The binder covers a surface of a bacterial GrpB family protein where several helices, nearby loops and the N-terminal segment present a mix of hydrophobic and charged side chains. It is a helical minibinder of 72 residues. Every structure and effect described here comes from computational prediction rather than measurement.

Target sequence: MKIEVVPYSDEWPEAFKKEKRALLELGIPGITRIHHIGSTSVEGLAAKPIIDIMIEVESLDVLDRHQARMESLGYEAFGENGISRRRYYQKGGEHRTHQIHAFQNADPHVCRHLAFRDYLRQHPKVCDEYARLKAQVAADCNHDIDRYCAGKNDFIQFHEARALEYMSSPRDATEG

Starting binder sequence: QSEAEREEERRKALLKLFQLLNFYIDNDFGGKEAKAAAKQMLDDFLKSPEAKAAGLDDAVFKEALAEALKRQ

Computed backbone of the complex, before any changes:
């Protein structure tokens, strides 16, 4: 089964809000914030329709002890899945609908995800440039997945660096 | 293991390949460490007995990648 990029859907924020309510109702202690992240969190951005959710927790061990609660909503646990200090979950199996990235409060990954999301929300021209770049590199990579990813690298690094600078600027907090 | 179970395992392996491909090529928001981890997971899967048993050779990989890239 394939998951295809589709135009932005106004249903994605509602899908996130529904899942956030379900996660909160599990009653897992120590969940402090639940954020919509990734491409589906940026209005107007075409994306694969998989809802990325970031959870901030007081302790990752608490999530581990409540794995059965996460499973009751259909989430499969993958542990760190390659990123230290993360708990990663997927819902939907073959028809993946949601992904969860859980971090402890104040983990640098929290800031990184939120800064880039907020940056893209405030810079629709950057989103347009990103879409055009992806199409160009996809056409030019000649079936070389590493060439495809490398072709996007400078763009992503430049804008991520700017996003983090705007997040940390005390004089201009308009990005939020 | 029944024939139906073998066919299902092959189908799951193909789906997993497609999911790992997309996870890697779309992993721009997680930062450099997240992208490197996604690449490692894809490479590890391609070397796995599961992938080899399912016949996930270069031609299958290129077809899956072409499909994933159509939507970029």

Each variant carries substitutions in the binder and is compared with the working design, the best one so far.

## Variant 1

Should L to I at position 15 go into the affinity-maturation round? No; it is predicted to undermine binding severely. In helix 1, L15 rests against the target's M1 and E94, and with isoleucine the binder has no reliable placement. Branching next to the backbone may suit this helical site poorly.

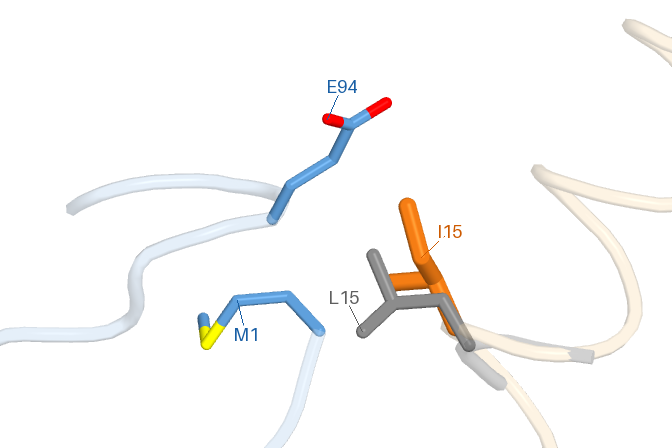
L to I at position 15, overlaid on the earlier pose, with the old side chain gray, the new one orange and target M1 and E94 blue. Each close-up shows one of several predicted models, with close polar atoms joined by dashes; the discussion ignores those that don't recur across predictions.

## Variant 2

What does F to S at position 29 do to binding? It greatly weakens predicted binding. From a loop, F29 nestles against the target's G38, S39, F116 and L120. Small, polar serine probably cannot fill that space, and the modelled complex becomes uncertain.

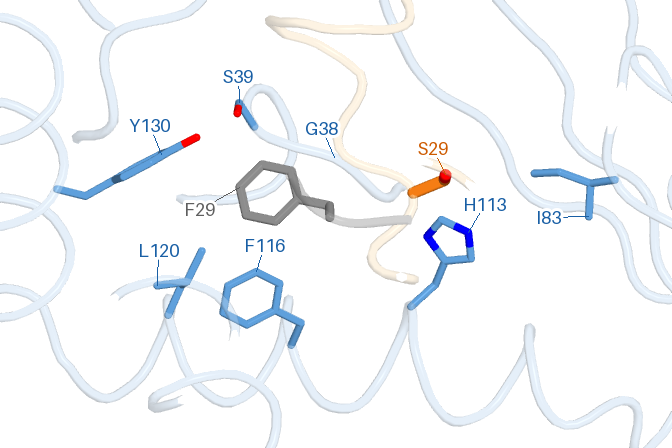
F to S at position 29, overlaid on the earlier pose near target G38, S39, F116 and L120.

## Variant 3

Could Q to E at position 19, with E to K at position 67, weaken the interaction? Yes, a large loss is predicted. Q19 in helix 1 grazes the target's G93, E94 and R96, while E67 in helix 4 forms a salt bridge with its K2. No dependable pose remains. Either new charge could repel a target neighbor, but their effects cannot be separated.

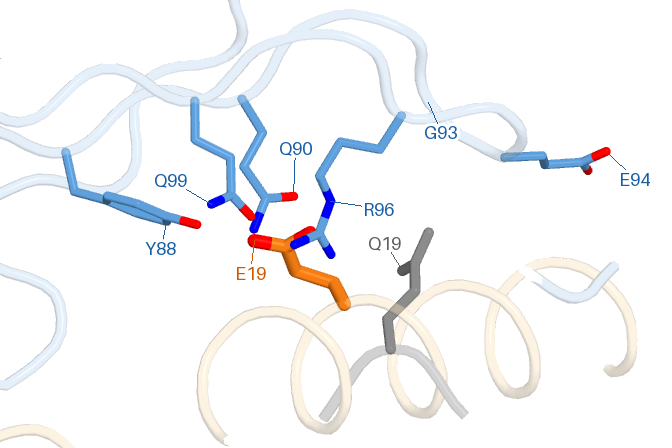
Q to E at position 19, overlaid on the earlier pose near target G93, E94 and R96.

## Variant 4

Should L to S at position 42 and L to I at position 69 go forward? No; together they sharply undermine modelled binding. L42 in helix 2 brushes the target's I145, and L69 in helix 4 lies against its A138 and Y148. The variant cannot be placed reliably, perhaps because serine loosens the binder's fold or isoleucine fits poorly.

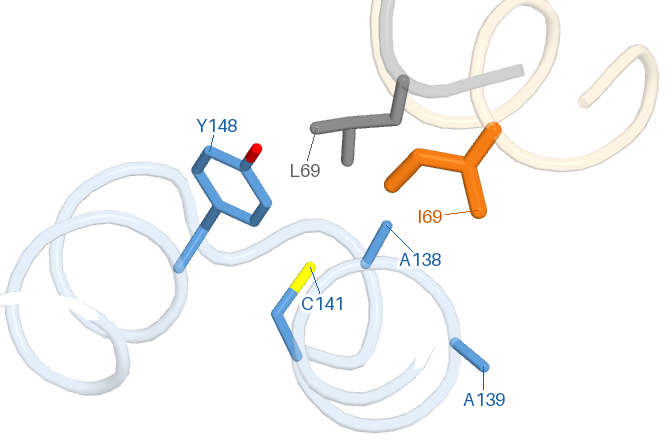
L to I at position 69, overlaid on the earlier pose near target A138 and Y148.

## Variant 5

What do I to V at position 25 and D to P at position 26 do to binding? They are expected to weaken it greatly. In helix 1, I25 contacts the target's I145, Y148 and C149, and D26 pairs with its K48. No convincing complex emerges afterward. Proline removes the charge and may distort the helix, though valine could contribute too.

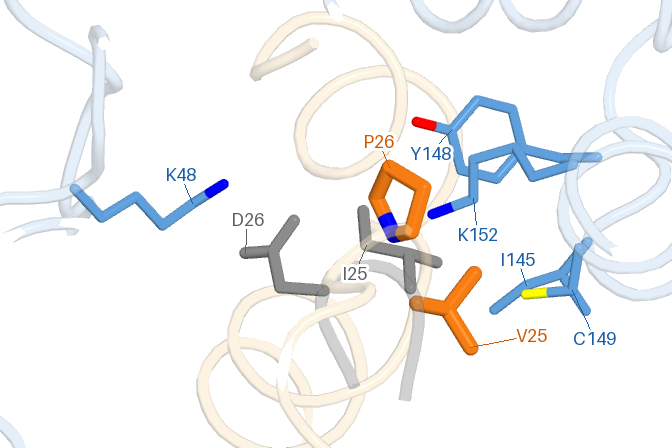
I to V at position 25 and D to P at position 26, overlaid on the earlier pose near target K48, I145 and Y148.

## Variant 6

Could A to E at position 34 weaken the interaction? Unlikely; it is predicted to strengthen it. A34 in helix 2 touches the target's I83. Glutamate keeps that contact and reaches target H109, H113 and R86, hydrogen bonding to H113 and forming a salt bridge with R86. These gains apparently outweigh a lost hydrogen bond between binder Y24 and target D146. E34 joins the working design.

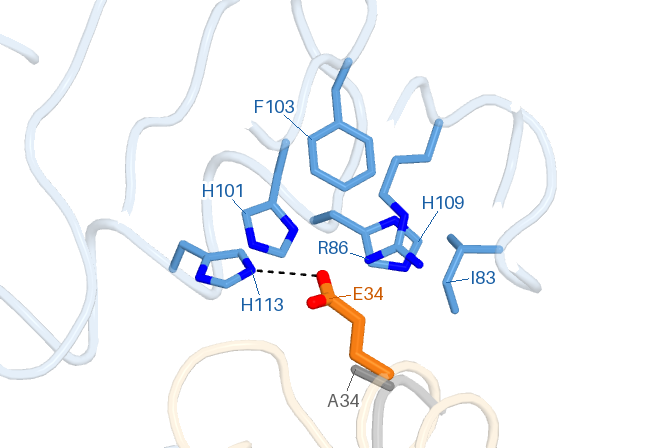
A to E at position 34, with target I83, R86, H109 and H113.

## Variant 7

Should L to I at position 21 and F to D at position 23 enter affinity maturation? Yes; they boost predicted binding greatly. Both sit in helix 1. I21 settles against the target's I145, which leucine only skims, and D23 trades phenylalanine's contact with target Y88 for a salt bridge to R96. Closer packing and charge pairing may both help, and both substitutions are kept.

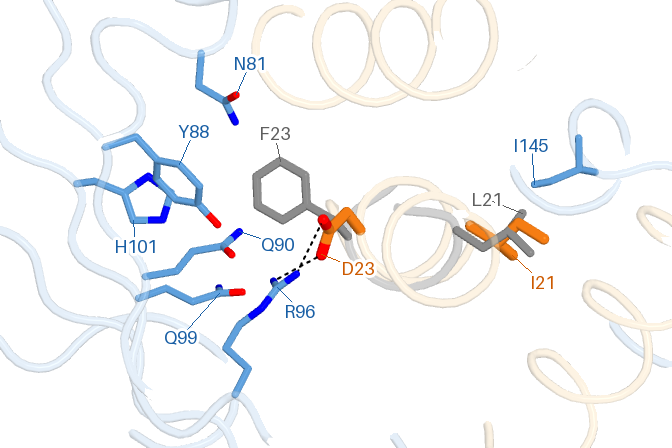
L to I at position 21 and F to D at position 23, with target Y88, R96 and I145.

## Variant 8

What does L to I at position 65 do to binding? It weakens computed binding drastically. L65 in helix 4 lies along the target's H143, D144 and I145, whereas isoleucine leaves the binder's position uncertain. The two are equally large, so isoleucine's branching near the backbone is a plausible cause.

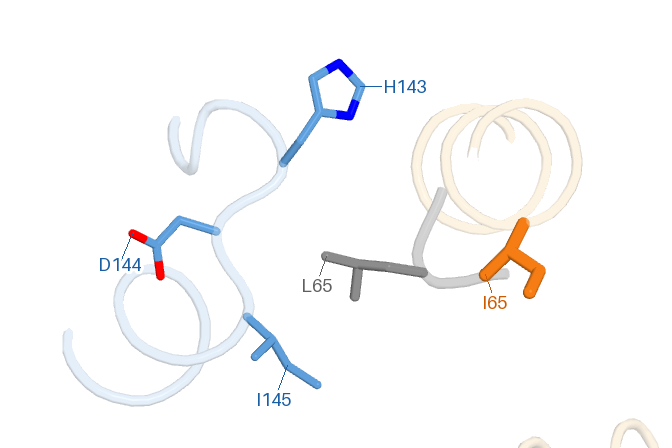
L to I at position 65, overlaid on the earlier pose near target H143, D144 and I145.

## Variant 9

Could E to Y at position 33 weaken the interaction? Yes, the prediction is far weaker. E33 in helix 2 touches the target's I83 and hydrogen bonds to its H109. Tyrosine instead leans on target H109 and R112, which seems a poor exchange for the hydrogen bond and negative charge.

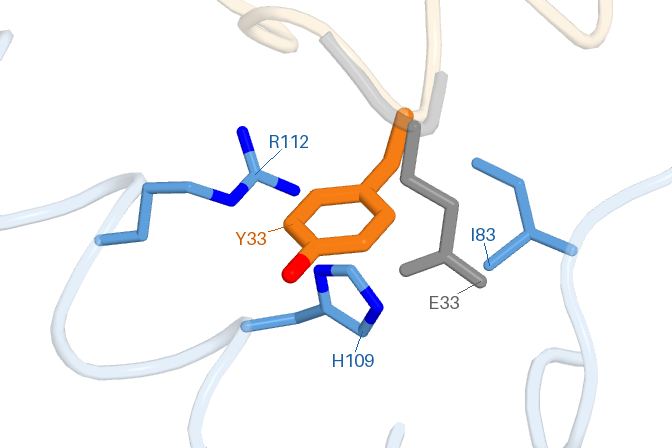
E to Y at position 33, with target I83, H109 and R112.

## Variant 10

Should F to E at position 18 go into the affinity-maturation round? Yes; it is expected to boost binding. F18 in helix 1 touches the target's M1, while glutamate lies against its K2 and forms a salt bridge. Charge pairing appears to suit this spot better, and E18 is carried forward.

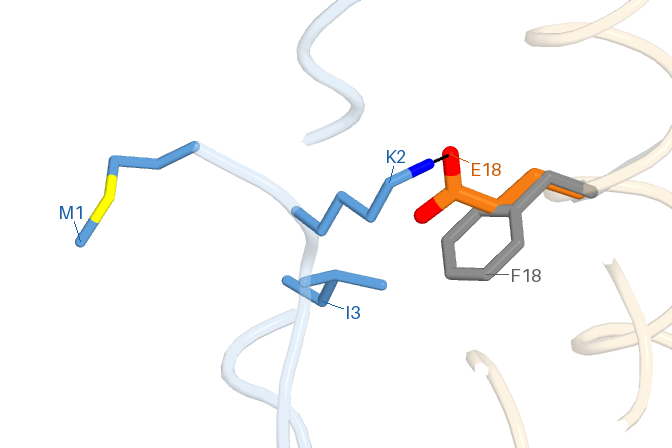
F to E at position 18, with target M1 and K2.

## Variant 11

What does K to N at position 39 do to binding? It sharply weakens predicted binding. K39 in helix 2 forms a salt bridge with the target's D146. Shorter, neutral asparagine holds no lasting contact, so the lost bridge probably accounts for the drop.

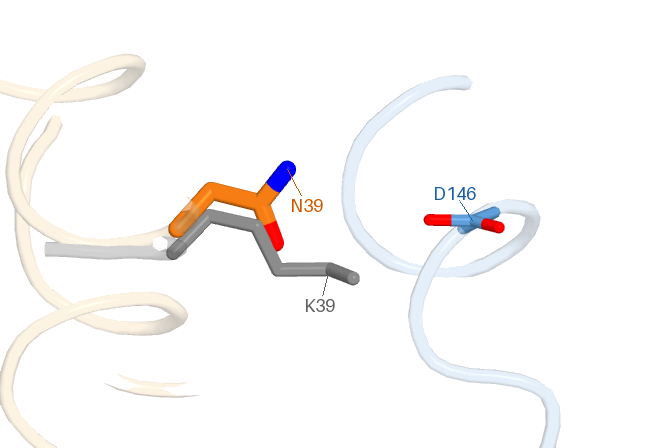
K to N at position 39, with target D146.

## Variant 12

Could K to M at position 12, with D to M at position 26, weaken the interaction? Yes, the modelled loss is large. In helix 1, M12 rests on the target's E94, which lysine hardly reaches. M26 still touches target K48 but lacks aspartate's salt bridge, and binder N22 loses its hydrogen bond to that lysine. These losses may be responsible, though neither substitution is tested alone.

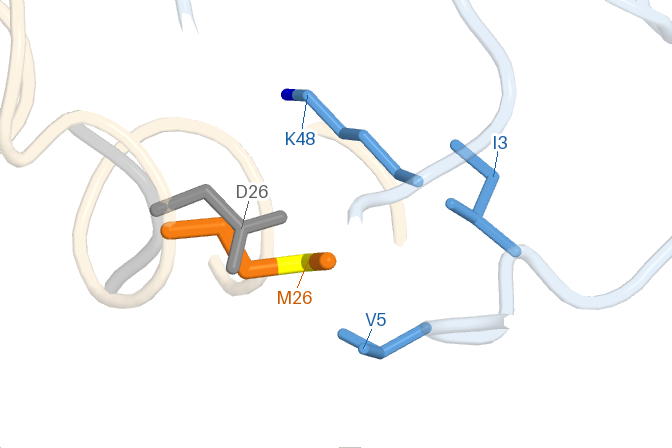
D to M at position 26, with target I3, V5 and K48.

## Variant 13

Should R to L at position 11 and G to R at position 31 go forward? No; they are predicted to undermine binding severely. Leucine gives up helix 1's salt bridge to the target's E94. In the loop, R31 presses a like charge against target R112, which glycine only grazes, and binder E34 loses its bridge to target R86. Either substitution could be costly.

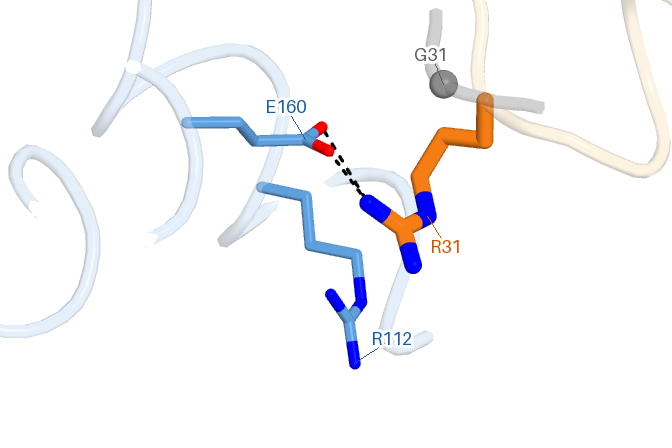
G to R at position 31, with target R112 and E160.

## Variant 14

What does I to L at position 25 do to binding? Nothing notable; predicted binding holds steady. Leucine loses the target's C149 but retains contact with its I145 and Y148 and the backbone hydrogen bond to its K152, which seems sufficient. The working design keeps I25.

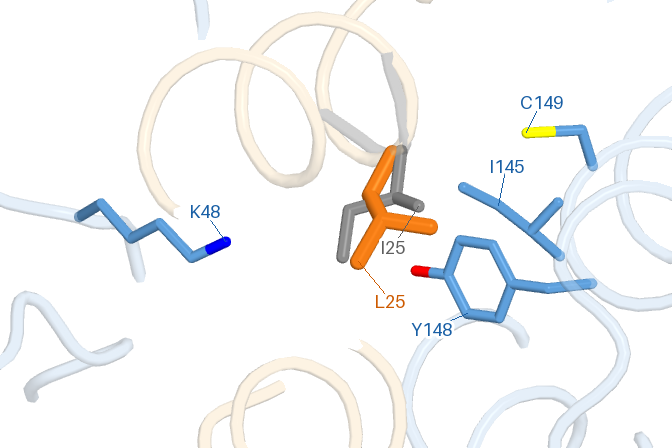
I to L at position 25, with target I145, Y148 and C149.

## Variant 15

Could I to M at position 25 weaken the interaction? Unlikely; it is expected to stay similar. Methionine also keeps isoleucine's contacts except target C149. Elsewhere, binder L69 gains target H143 and binder F61 loses target I145. The site appears to accept similarly sized hydrophobic side chains, and I25 stays.

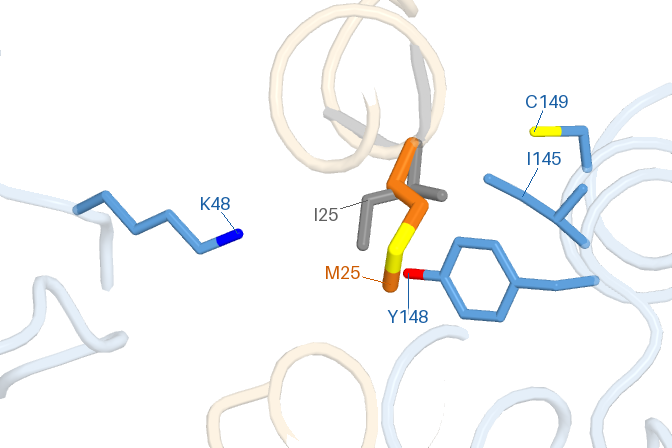
I to M at position 25, with target I145, Y148 and C149.

## Variant 16

Should K to Y at position 32 enter affinity maturation? No; it undermines computed binding. K32 in helix 2 scarcely meets the target's Q157, and tyrosine finds no steady partner. Binder F29 gains a backbone hydrogen bond to target R112, while binder A37 loses target I83. These contacts do not clearly explain the decline.

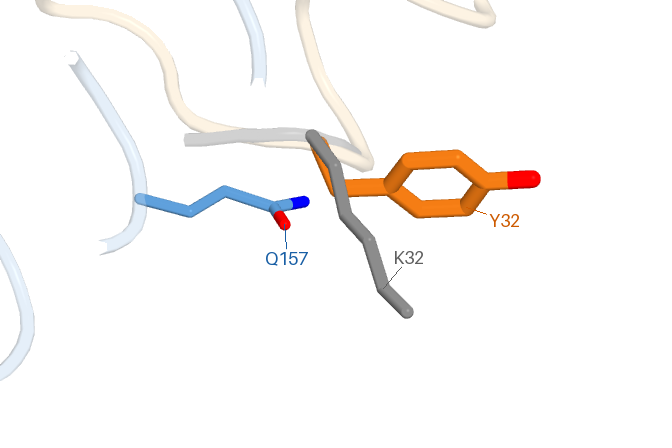
K to Y at position 32, with target Q157.

## Variant 17

What do G to K at position 31 and K to S at position 32 do to binding? They are predicted to weaken it. Both original residues only brush the target. K31 gains a salt bridge to target D52 and contact with H113, while S32 has no stable partner. Binder F29 shifts from the target's G38, S39 and V42 toward its Y130, F155 and I156, which may cost more than the bridge adds.

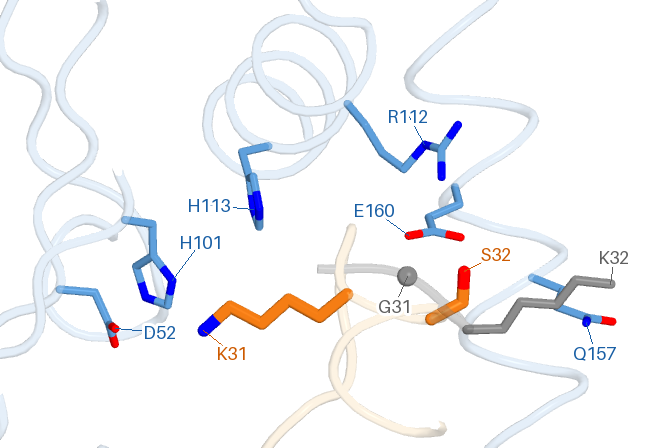
G to K at position 31 and K to S at position 32, with target D52, H113 and Q157.

## Variant 18

Could L to Q at position 65 weaken the interaction? Unlikely; the modelled interaction strengthens. Glutamine gives up leucine's contacts with the target's H143 and D144, but stays against I145 and hydrogen bonds to its backbone. Binder A66 and L69 now reach target H143. Unlike isoleucine, glutamine is unbranched near the backbone and has a polar tip, which may explain their opposite effects. Q65 is kept.

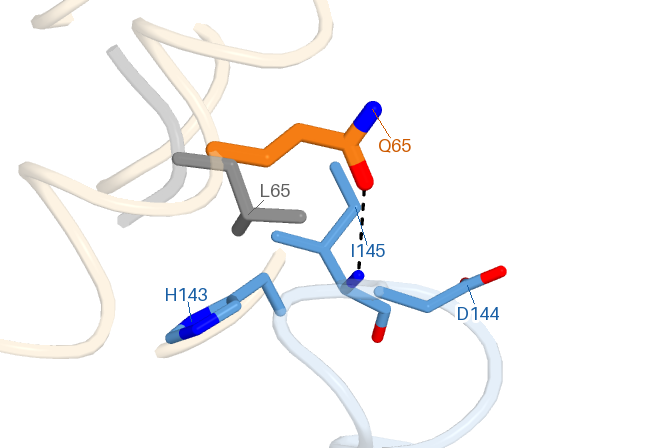
L to Q at position 65, with target H143, D144 and I145.

## What this target wants

The best design overall combines E18, I21, D23, E34 and Q65, and its predicted binding is far better than the starting design's.

Final sequence: QSEAEREEERRKALLKLEQLINDYIDNDFGGKEEKAAAKQMLDDFLKSPEAKAAGLDDAVFKEAQAEALKRQ

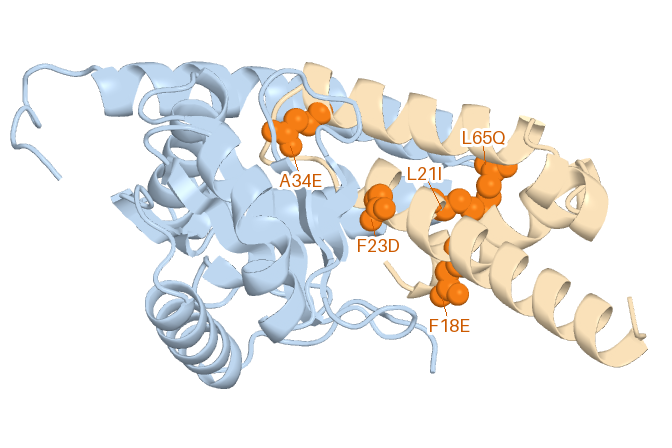
The final complex, with the target pale blue, the binder pale orange and side chains that differ from the start as orange spheres.

The predictions favor hydrophobic anchors surrounded by matched charges. The binder's aromatic F29 sits against the target's F116 and L120, while binder I21, Y24, I25 and L69 gather around target I145. Position 25 also accepts leucine or methionine.

Acidic side chains are favored at binder positions 18, 23, 26 and 34, facing the target's K2, R96, K48 and R86 respectively, although the evidence for 23 and 26 comes from paired substitutions. The predictions also prefer lysine at 39 for target D146, glutamate at 33 for target H109, and glutamine at 65 for the backbone of target I145.

They disfavor isoleucine at binder positions 15 and 65, a small polar residue at 29, and tyrosine at 32 or 33. Paired substitutions suggest, less firmly, avoiding proline at 26 and long basic side chains in place of the binder's G31.